# Minibinder design against a Heliobacterium Spo0A homolog

The starting design is an 87-residue helical minibinder that rests its second and third helices against the Stage 0 sporulation protein A homolog from Heliobacterium. All structures and outcomes here are computed, and none has been confirmed by experiment.

Target sequence, possibly a single domain: MGTSSDKKSENGKTIIQTDNSSVTVLLVEDNLMNQKLMKILLNKLGYKVDCVNNGLESLTAVTEHQYSLILMDIQMPIMDGLEATRNIRKNEHQYVKNTPIIAVSANRMDEYRDRCFAAGMNDYISKPIEIDELKTKLNYFLSKNCA

Starting design: DDEKEELFSRYRRFKDFYYQFVEENDDDEFREELKDLYSSMTLYYRMSQFDEDIDFDELMNFSDQLYNDFLSLYDRYLRFKRRRRRR

A model of the two together, with the target as the first chain:
């Protein structure tokens, strides 16, 4: 009788989206050291994390997996975060099109922030990352189911 | 404690150089590389202060790499400055 609730191994990963509402964040960051540090931090905060190195790779990633939120660095080679965001907002699938996107940028000028929002980003965090700010913004979008 | 003092000392040295460099230089090439490193070093330091339960062994693996990256960038900067308009 009993059974089968533990069929999929915990390393089976793709079923996480179906049973525990595991939250997976897509981190789009071209600096490998910052990728590694951010992954450690986000895992400690309780999130599963996939990393890609530029905006173009982020477009592929969102077609292959459903993410609850995207942390999008702005200045990257190949395709920057503004262009990546514009392309994500054009996606045919409503879940992808509406995924929360938080911009991450070293720029602090108000007009640069306006460009991020005009591209369709939902929020903005300055580098160097303040951990309490990051935690607060992630909780805001992810506890609301990013709708 | 001794590990946290080491991290703080490395971060403090790097931070002091970063601000001194930014004040004194307009070279965009080294400025952008240094800003990237500053963002990583600062995040690293903030993580070490964030939660007692964070894995310091994992963080310490990055400490040497980050500091070596800093020293390497600093050495390249000094070589670049010595070569400009010298000959």
């Amino acid at each position: 009788m009993g059974t089968s609730s533990d069929k999929k191994s915990e390393n089976g990963k793709t079923i996480i989206q179906t049973d525990n509402s595991s939250v997976t964040v897509l981190l789009v960051e071209d600096n490998l050291m910052n990728q590694k540090l951010m992954k450690i931090l986000l895992n400690k905060l309780g999130y599963k994390v996939d990393c890609v190195n530029n905006g173009l790779e982020s477009l592929t990633a969102v077609t292959e997996h459903q993410y609850s939120l995207i942390l999008m660095d702005i200045q990257m080679p190949i395709m920057d975060g503004l262009e990546a965001t514009r392309n994500i907002r054009k996606n045919e699938h409503q879940y992808v099109k509406n995924t929360p996107i938080i911009a991450v940028s070293a720029n602090r000028m108000d007009e640069y922030r306006d460009r991020c929002f005009a591209a369709g980003m939902n929020d903005y965090i300055s580098k160097p990352i303040e951990i309490d700010e990051l935690k607060t913004k992630l909780n805001y979008f992810l506890s609301k189911n990013c709708a | 404690d001794d590990e946290k003092e080491e991290l703080f000392s490395r971060y403090r040295r790097f931070k002091d150089f970063y601000y001194q460099f930014v004040e004194e230089n307009d070279d965009d090439e080294f400025r952008e590389e240094l800003k990237d490193l500053y963002s990583s070093m600062t995040l690293y330091y903030r993580m070490s202060q964030f939660d007692e339960d964070i894995d310091f062994d994992e963080l310490m693996n990055f400490s040497d790499q980050l500091y070596n990256d800093f020293l390497s960038l600093y050495d390249r900067y000094l070589r670049f400055k010595r070569r400009r308009r010298r000959r």

On binder helix 2, L43, Y44, M47 and F50 cover a hydrophobic patch formed by target L37, M38, I40, L41, L45 and I131. Binder Y38, S39 and T42 lie along a target loop at K127 and P128. Binder R46 hydrogen-bonds to that loop's backbone at P128 and I129 and forms a salt bridge with target E130. From helix 3, binder E58, F62, Q65 and L66 meet the target helix carrying M33, K36, L37 and I40.

Each design is made from the running best and compared with it.

## 1. L43V, R46K and F50I

For L43V, R46K and F50I together, the model expects binding to fall sharply. The variant cannot be placed reliably, so its contacts are unknown. Valine and isoleucine offer less bulk to the target's hydrophobic patch, and lysine has fewer hydrogen-bond donors than arginine for the target loop. Any of these could contribute, and the starting design remains the running best.

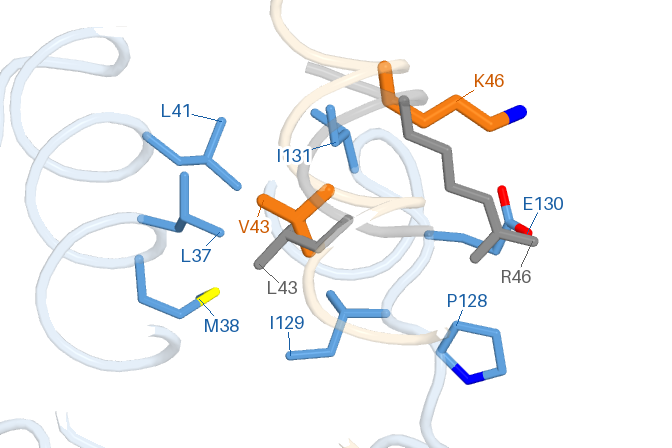
Binder mutations R46K and L43V near target L37, M38 and P128 to I131, with old side chains gray, new ones orange and target residues blue. Here and below, any dashes link polar atoms that lie close in one sampled model; some don't hold up in repeat predictions, and the text doesn't count them.

## 2. Y44I

In this model, Y44I appears to leave the binder better at binding the target. Both side chains, on helix 2, rest against target L37, so the contacts alone do not explain the gain. A compact aliphatic group may fit that leucine better than a bulky ring with a hydroxyl. Y44I is carried forward in the new running best.

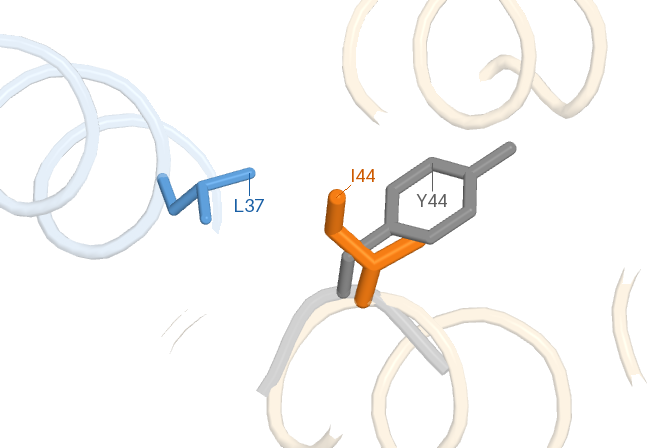
Binder mutation Y44I beside target L37.

## 3. K35R

For the K35R variant, the predicted binding affinity holds steady. The lysine, on helix 2, only grazes target N107, while the arginine lies against target A106. The charge is unchanged, and a small contact at the rim seems to add little. The mutation is not kept.

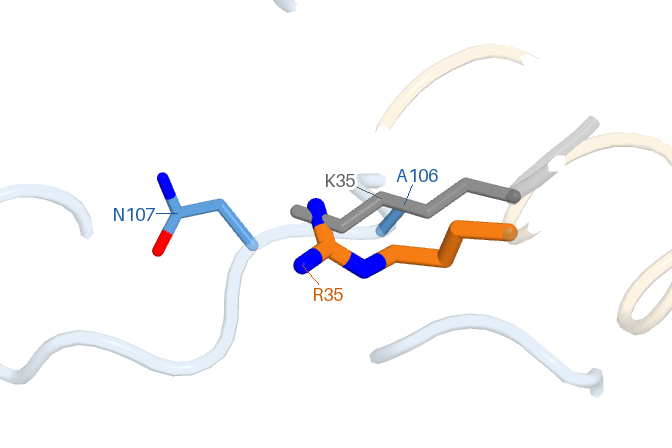
Binder mutation K35R near target A106 and N107.

## 4. L43I

For L43I, the model expects binding to fall. The leucine nestles among target L37, M38 and I129, whereas the isoleucine only brushes L37 and M38. Binder M47 also loses target L37, although binder K35 gains a hydrogen bond to the target's A106 backbone. The two side chains are isomers, so shape probably matters: branching next to the backbone may stop isoleucine filling the same space. L43 stays.

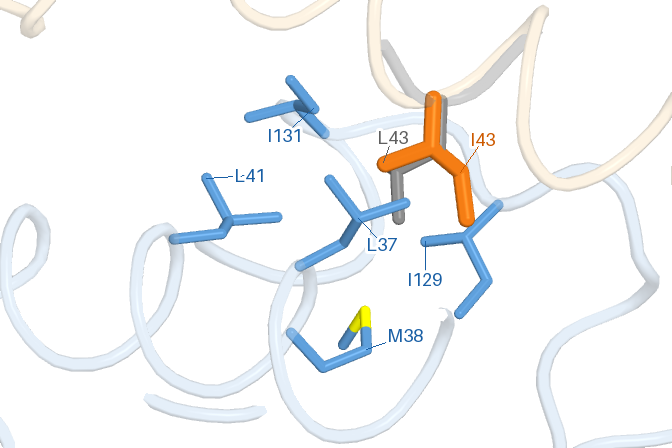
Binder mutation L43I among target L37, M38 and I129.

## 5. F50Y

In this model, F50Y appears to make no real difference to binding. The ring, toward the end of helix 2, keeps target L45 and I131 but lets go of L41. The site seems to accommodate a hydroxyl without rewarding it, and F50 stays.

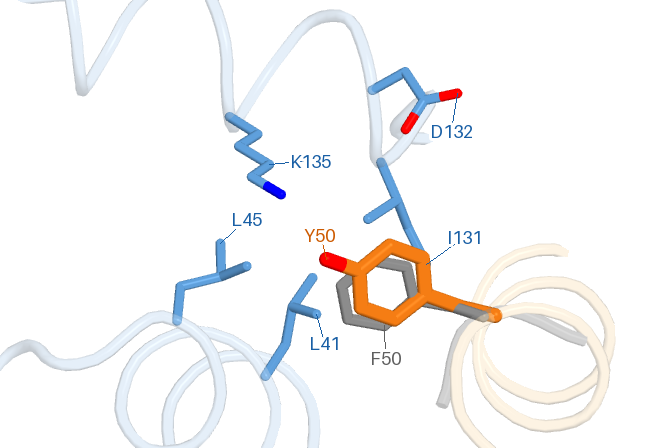
Binder mutation F50Y near target L41, L45 and I131.

## 6. Y38K

For the Y38K variant, the computed binding affinity declines. The tyrosine lies against target P128, but the lysine finds no lasting partner, and binder L43 loses target I129. An aromatic ring gives proline a flat surface to rest on, which a flexible, charged chain probably cannot replace. The mutation is dropped.

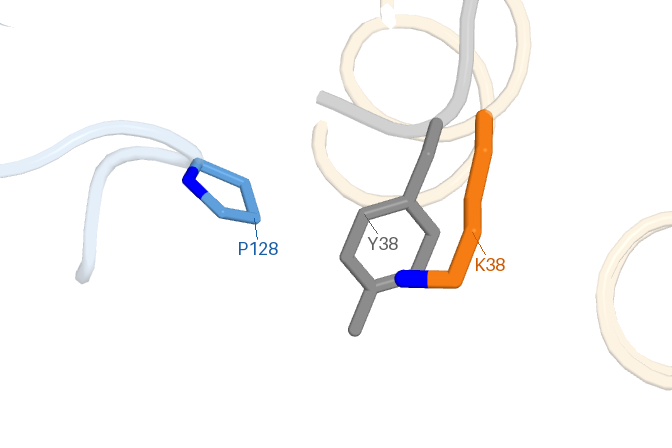
Binder mutation Y38K beside target P128.

## 7. E32L, R46Q and F62I

With E32L, R46Q and F62I combined, the model expects binding to hold. Binder Q46 gives up the salt bridge to target E130 but still hydrogen-bonds to the target backbone, now at I129 and I131. Binder I62 keeps target K36 and L37 while losing M33 and I40, and position 32 stays marginal.

Elsewhere, binder D36 gains a hydrogen bond to target N34 and a salt bridge to K127, and binder K35 bonds to the target's A106 backbone. These gains may offset the losses, which include some packing by binder L43 and F50. None of the mutations is kept.

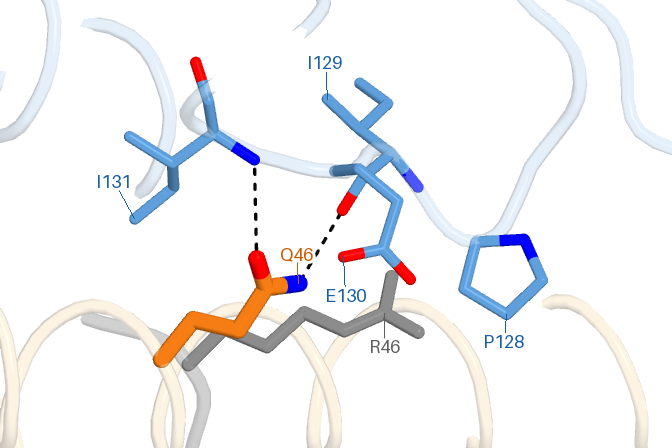
Binder mutation R46Q beside target P128, I129, E130 and I131.

## 8. E58R, L59Y and L66R

In this model, E58R, L59Y and L66R together appear to weaken binding. All sit on helix 3. Binder R58 and R66 retain target I40 and M33 respectively, and position 59 shifts from skimming target L37 to skimming I40. Binder R46 loses target I131 and binder I54 loses target K44, though binder D36 gains a bond to target N34. Added positive charge may suit this hydrophobic, lysine-flanked surface poorly, but no single cause is isolated. The set is dropped.

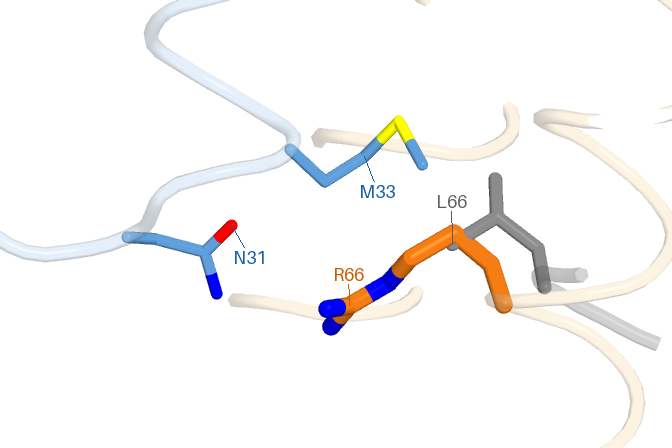
Binder mutation L66R near target N31 and M33.

## 9. M47K

For the M47K variant, the predicted binding affinity declines steeply. The methionine sits mid-patch, among target L37, I40, L41 and I131, and with lysine the model finds no dependable binding arrangement. Lysine is similarly long and flexible, so the likely problem is the cost of burying its charge among hydrocarbon side chains. M47 stays.

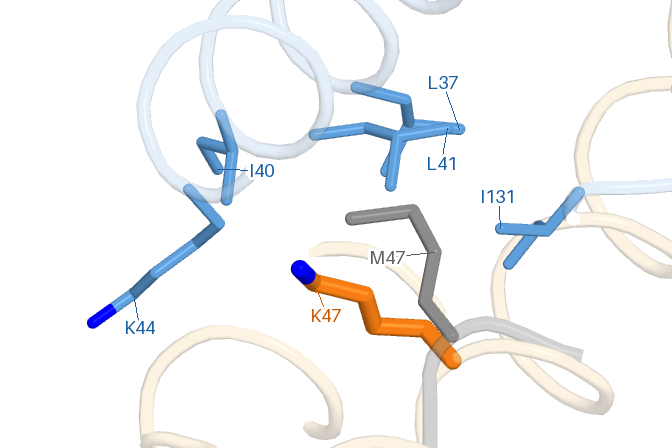
Binder mutation M47K, laid onto the earlier design's pose, among target L37, I40, L41 and I131.

## 10. I44M, M47Y and D53I

For I44M, M47Y and D53I together, the model expects a large fall in binding. The binder shifts on the target. Binder Y47 keeps target L37, I40 and L41 but misses I131, binder M44 hardly reaches L37, and loop position 53 loses its faint touch on target K44.

Binder L43, R46 and F50 each lose a contact, and new ones toward the rim, such as binder E32 with target Q75, do not appear to compensate. A rigid ring at 47 may displace the helix, though the other mutations could share the blame. None is kept.

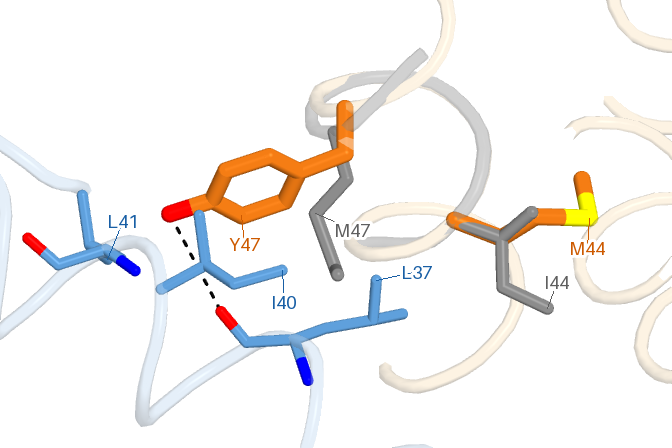
Binder mutations M47Y and I44M near target L37, I40 and L41, with the old binder laid onto the new pose.

## 11. E32L

In this model, E32L alone appears to leave binding much as it was. The glutamate, early in helix 2, just reaches target Q75, and the leucine makes no persistent contact. Binder S40 loses its hydrogen bond to target N34 and binder L43 loses target I129, without evident cost. Position 32 seems too peripheral to matter much, and the mutation is not kept.

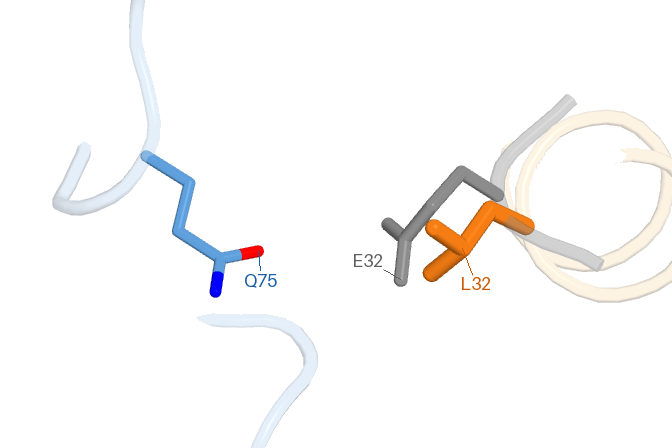
Binder mutation E32L near target Q75.

## 12. L43G, M47K and I54T

For the variant with L43G, M47K and I54T, the modelled binding affinity drops sharply. No trustworthy pose emerges. M47K did as much alone in design 9, so little can be learned about the others. Glycine removes the side chain that met target L37, M38 and I129, and threonine shrinks the loop residue that lay against target K44. The running best is unchanged.

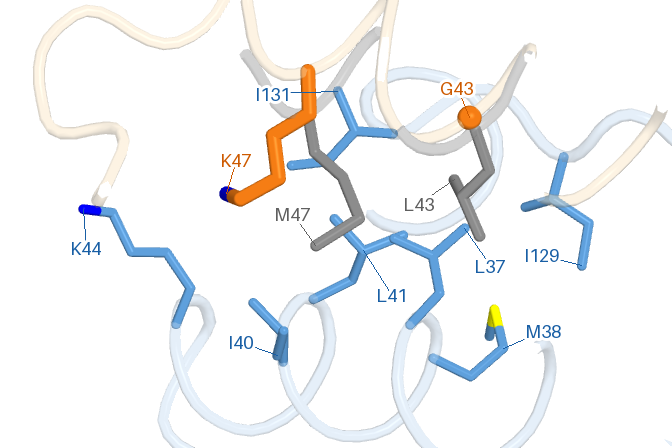
Binder mutations M47K and L43G near target L37, M38, I40, L41, I129 and I131.

## 13. L43Y

For L43Y, the model expects binding to fall a long way. The tyrosine keeps target I129 but leaves L37 and M38 for N34 and P128. Binder Y38 loses target P128, and binder R46 moves against that proline, losing its packing with target E130 and I131. The ring seems too large for the leucine's niche and apparently crowds its neighbours. L43 stays.

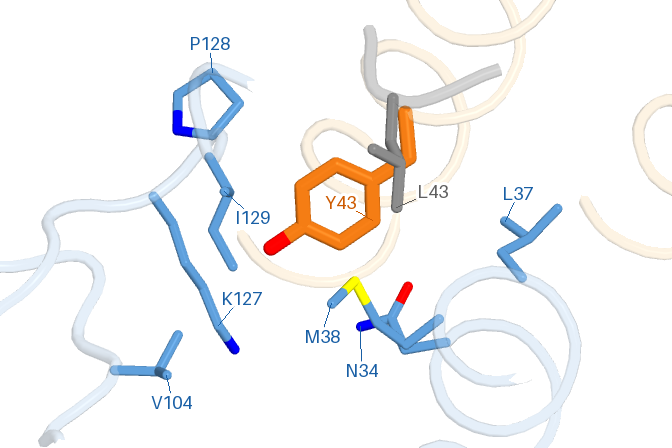
Binder mutation L43Y among target N34, L37, M38, P128 and I129.

## 14. E58N

In this model, E58N appears to leave the binder neither better nor worse at binding. The shorter asparagine draws back from target I40, while binder I54 moves from target K44 onto I40, perhaps filling in. The negative charge at 58 looks dispensable, but the mutation is not kept.

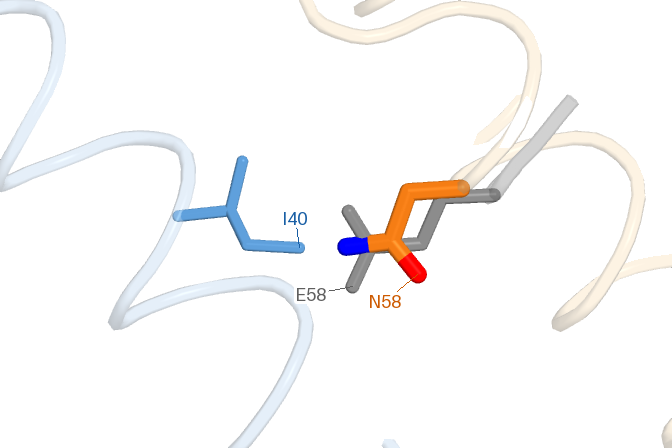
Binder mutation E58N beside target I40.

## 15. E32R, S40Q and Y74F

For the variant with E32R, S40Q and Y74F, the predicted binding affinity improves. On helix 2, binder S40 only hydrogen-bonds to target N34. The longer glutamine keeps that bond, adds one to target N31 and lies against M33 and N34, while binder L43 loses target M38.

Neither R32 nor F74, on helix 3, has a stable target contact. The amide's extra reach offers a plausible explanation, but S40Q is never tested alone, so the gain belongs to the set. All three mutations enter the new running best.

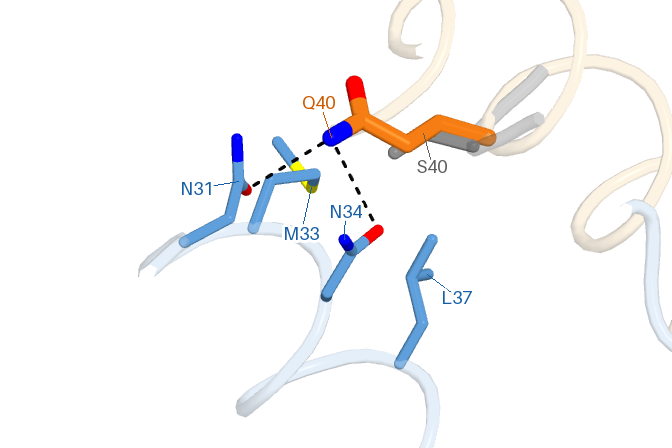
Binder mutation S40Q near target N31, M33 and N34.

## 16. R46Y

For R46Y, the model expects binding to weaken. Tyrosine keeps target I131 but loses the backbone hydrogen bonds and the E130 salt bridge. Binder L43 and M47 also lose packing, although binder K35, D36 and S39 pick up contacts at target A106 or K127. The glutamine in design 7 kept backbone bonds without the salt bridge and predicted binding held, which suggests those bonds matter more than the charge. R46 stays.

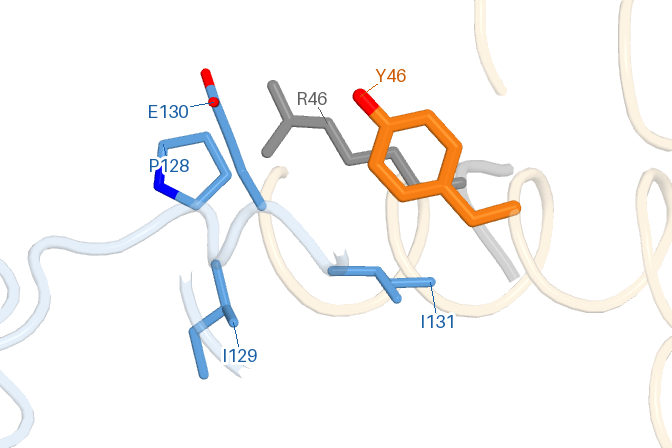
Binder mutation R46Y beside target P128, I129, E130 and I131.

## 17. Q40T, F50I and L66M

In this model, Q40T, F50I and L66M together appear to make binding worse. Binder T40 keeps target M33 and the bond to N34 but no longer reaches N31. Binder I50 holds target I131 while losing L41 and L45, binder M66 still meets target M33, and binder L43 loses target I129. Shorter reach at 40, at 50 or at both could account for the result. The set is dropped.

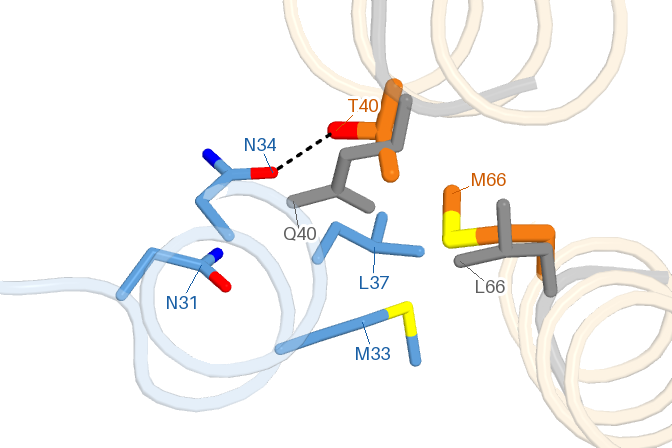
Binder mutations Q40T and L66M near target N31, M33 and N34.

## 18. Y38R, F50V and D53A

For the variant with Y38R, F50V and D53A, the computed binding affinity declines. Binder R38 only skims target P128, echoing the lysine in design 6, and binder V50 reaches just target I131. Binder A53 gains a backbone hydrogen bond with target K44, which seems insufficient to make up for the lost rings. None of the mutations is kept.

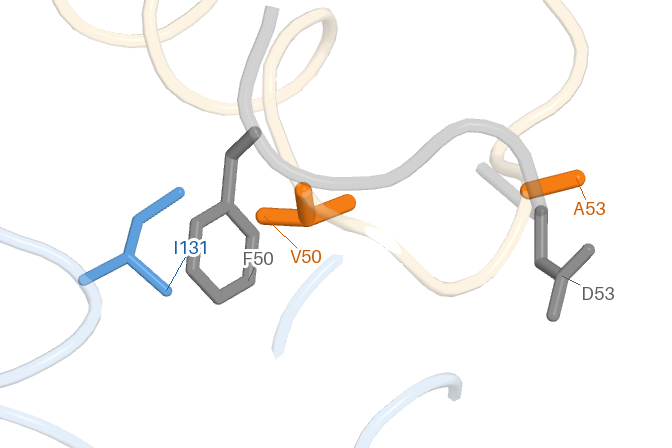
Binder mutations F50V and D53A with target I131, the old binder laid onto the new pose.

## 19. R46Y, F50L and Q65M

With R46Y, F50L and Q65M, the model expects binding to fall. Binder Y46 hydrogen-bonds to target E130 but again lacks the backbone bonds. Binder L50 retains only target I131, and binder M65, like the glutamine, rests on target M33. Binder M47 loses target L37 and I131, while binder L43 trades target I129 for M38. R46Y is unfavorable alone, so the other mutations' effects are unclear. The running best stands.

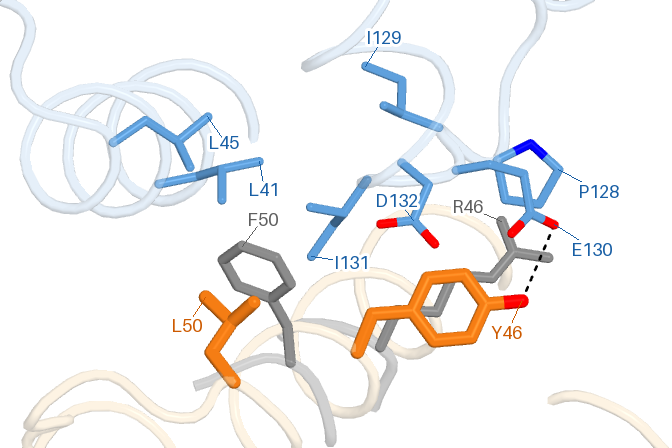
Binder mutations R46Y and F50L near target L41, L45 and P128 to I131.

## What the predictions favor

The overall best is design 15, carrying E32R, S40Q, Y44I and Y74F. It is predicted to bind far better than the starting design, with a confidently modelled interface.

Final design: DDEKEELFSRYRRFKDFYYQFVEENDDDEFRRELKDLYSQMTLIYRMSQFDEDIDFDELMNFSDQLYNDFLSLFDRYLRFKRRRRRR

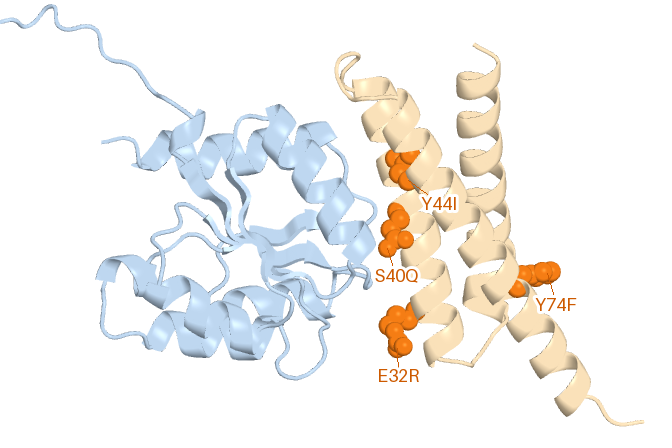
The final complex, with the target pale blue, the binder pale orange and side chains that differ from the start as orange spheres.

The predictions favor closely fitted hydrophobic side chains on binder helix 2: leucine at 43, isoleucine at 44 and methionine at 47, covering the patch around target L37, L41 and I131. An aromatic ring at binder 50, phenylalanine or tyrosine, extends the cover to target L45. Smaller aliphatic residues fall short of it, although they are tested only in combinations.

Around that core, the model prefers tyrosine at binder 38 against target P128, and a long hydrogen-bonding side chain at 46, such as arginine, for the backbone of the target loop. Glutamine at binder 40 reaches target N31 and N34 and belongs to a favorable set. On helix 3, binder F62, Q65 and L66 cover target M33, though their individual importance is untested. Binder 32, 35 and 58 tolerate the single changes tried.

The changes to avoid, by these predictions, are a charge at binder 47, isoleucine or a bulky ring at 43, a flexible charged chain in place of the ring at 38, and a residue at 46 that gives up the hydrogen bonds to the target backbone.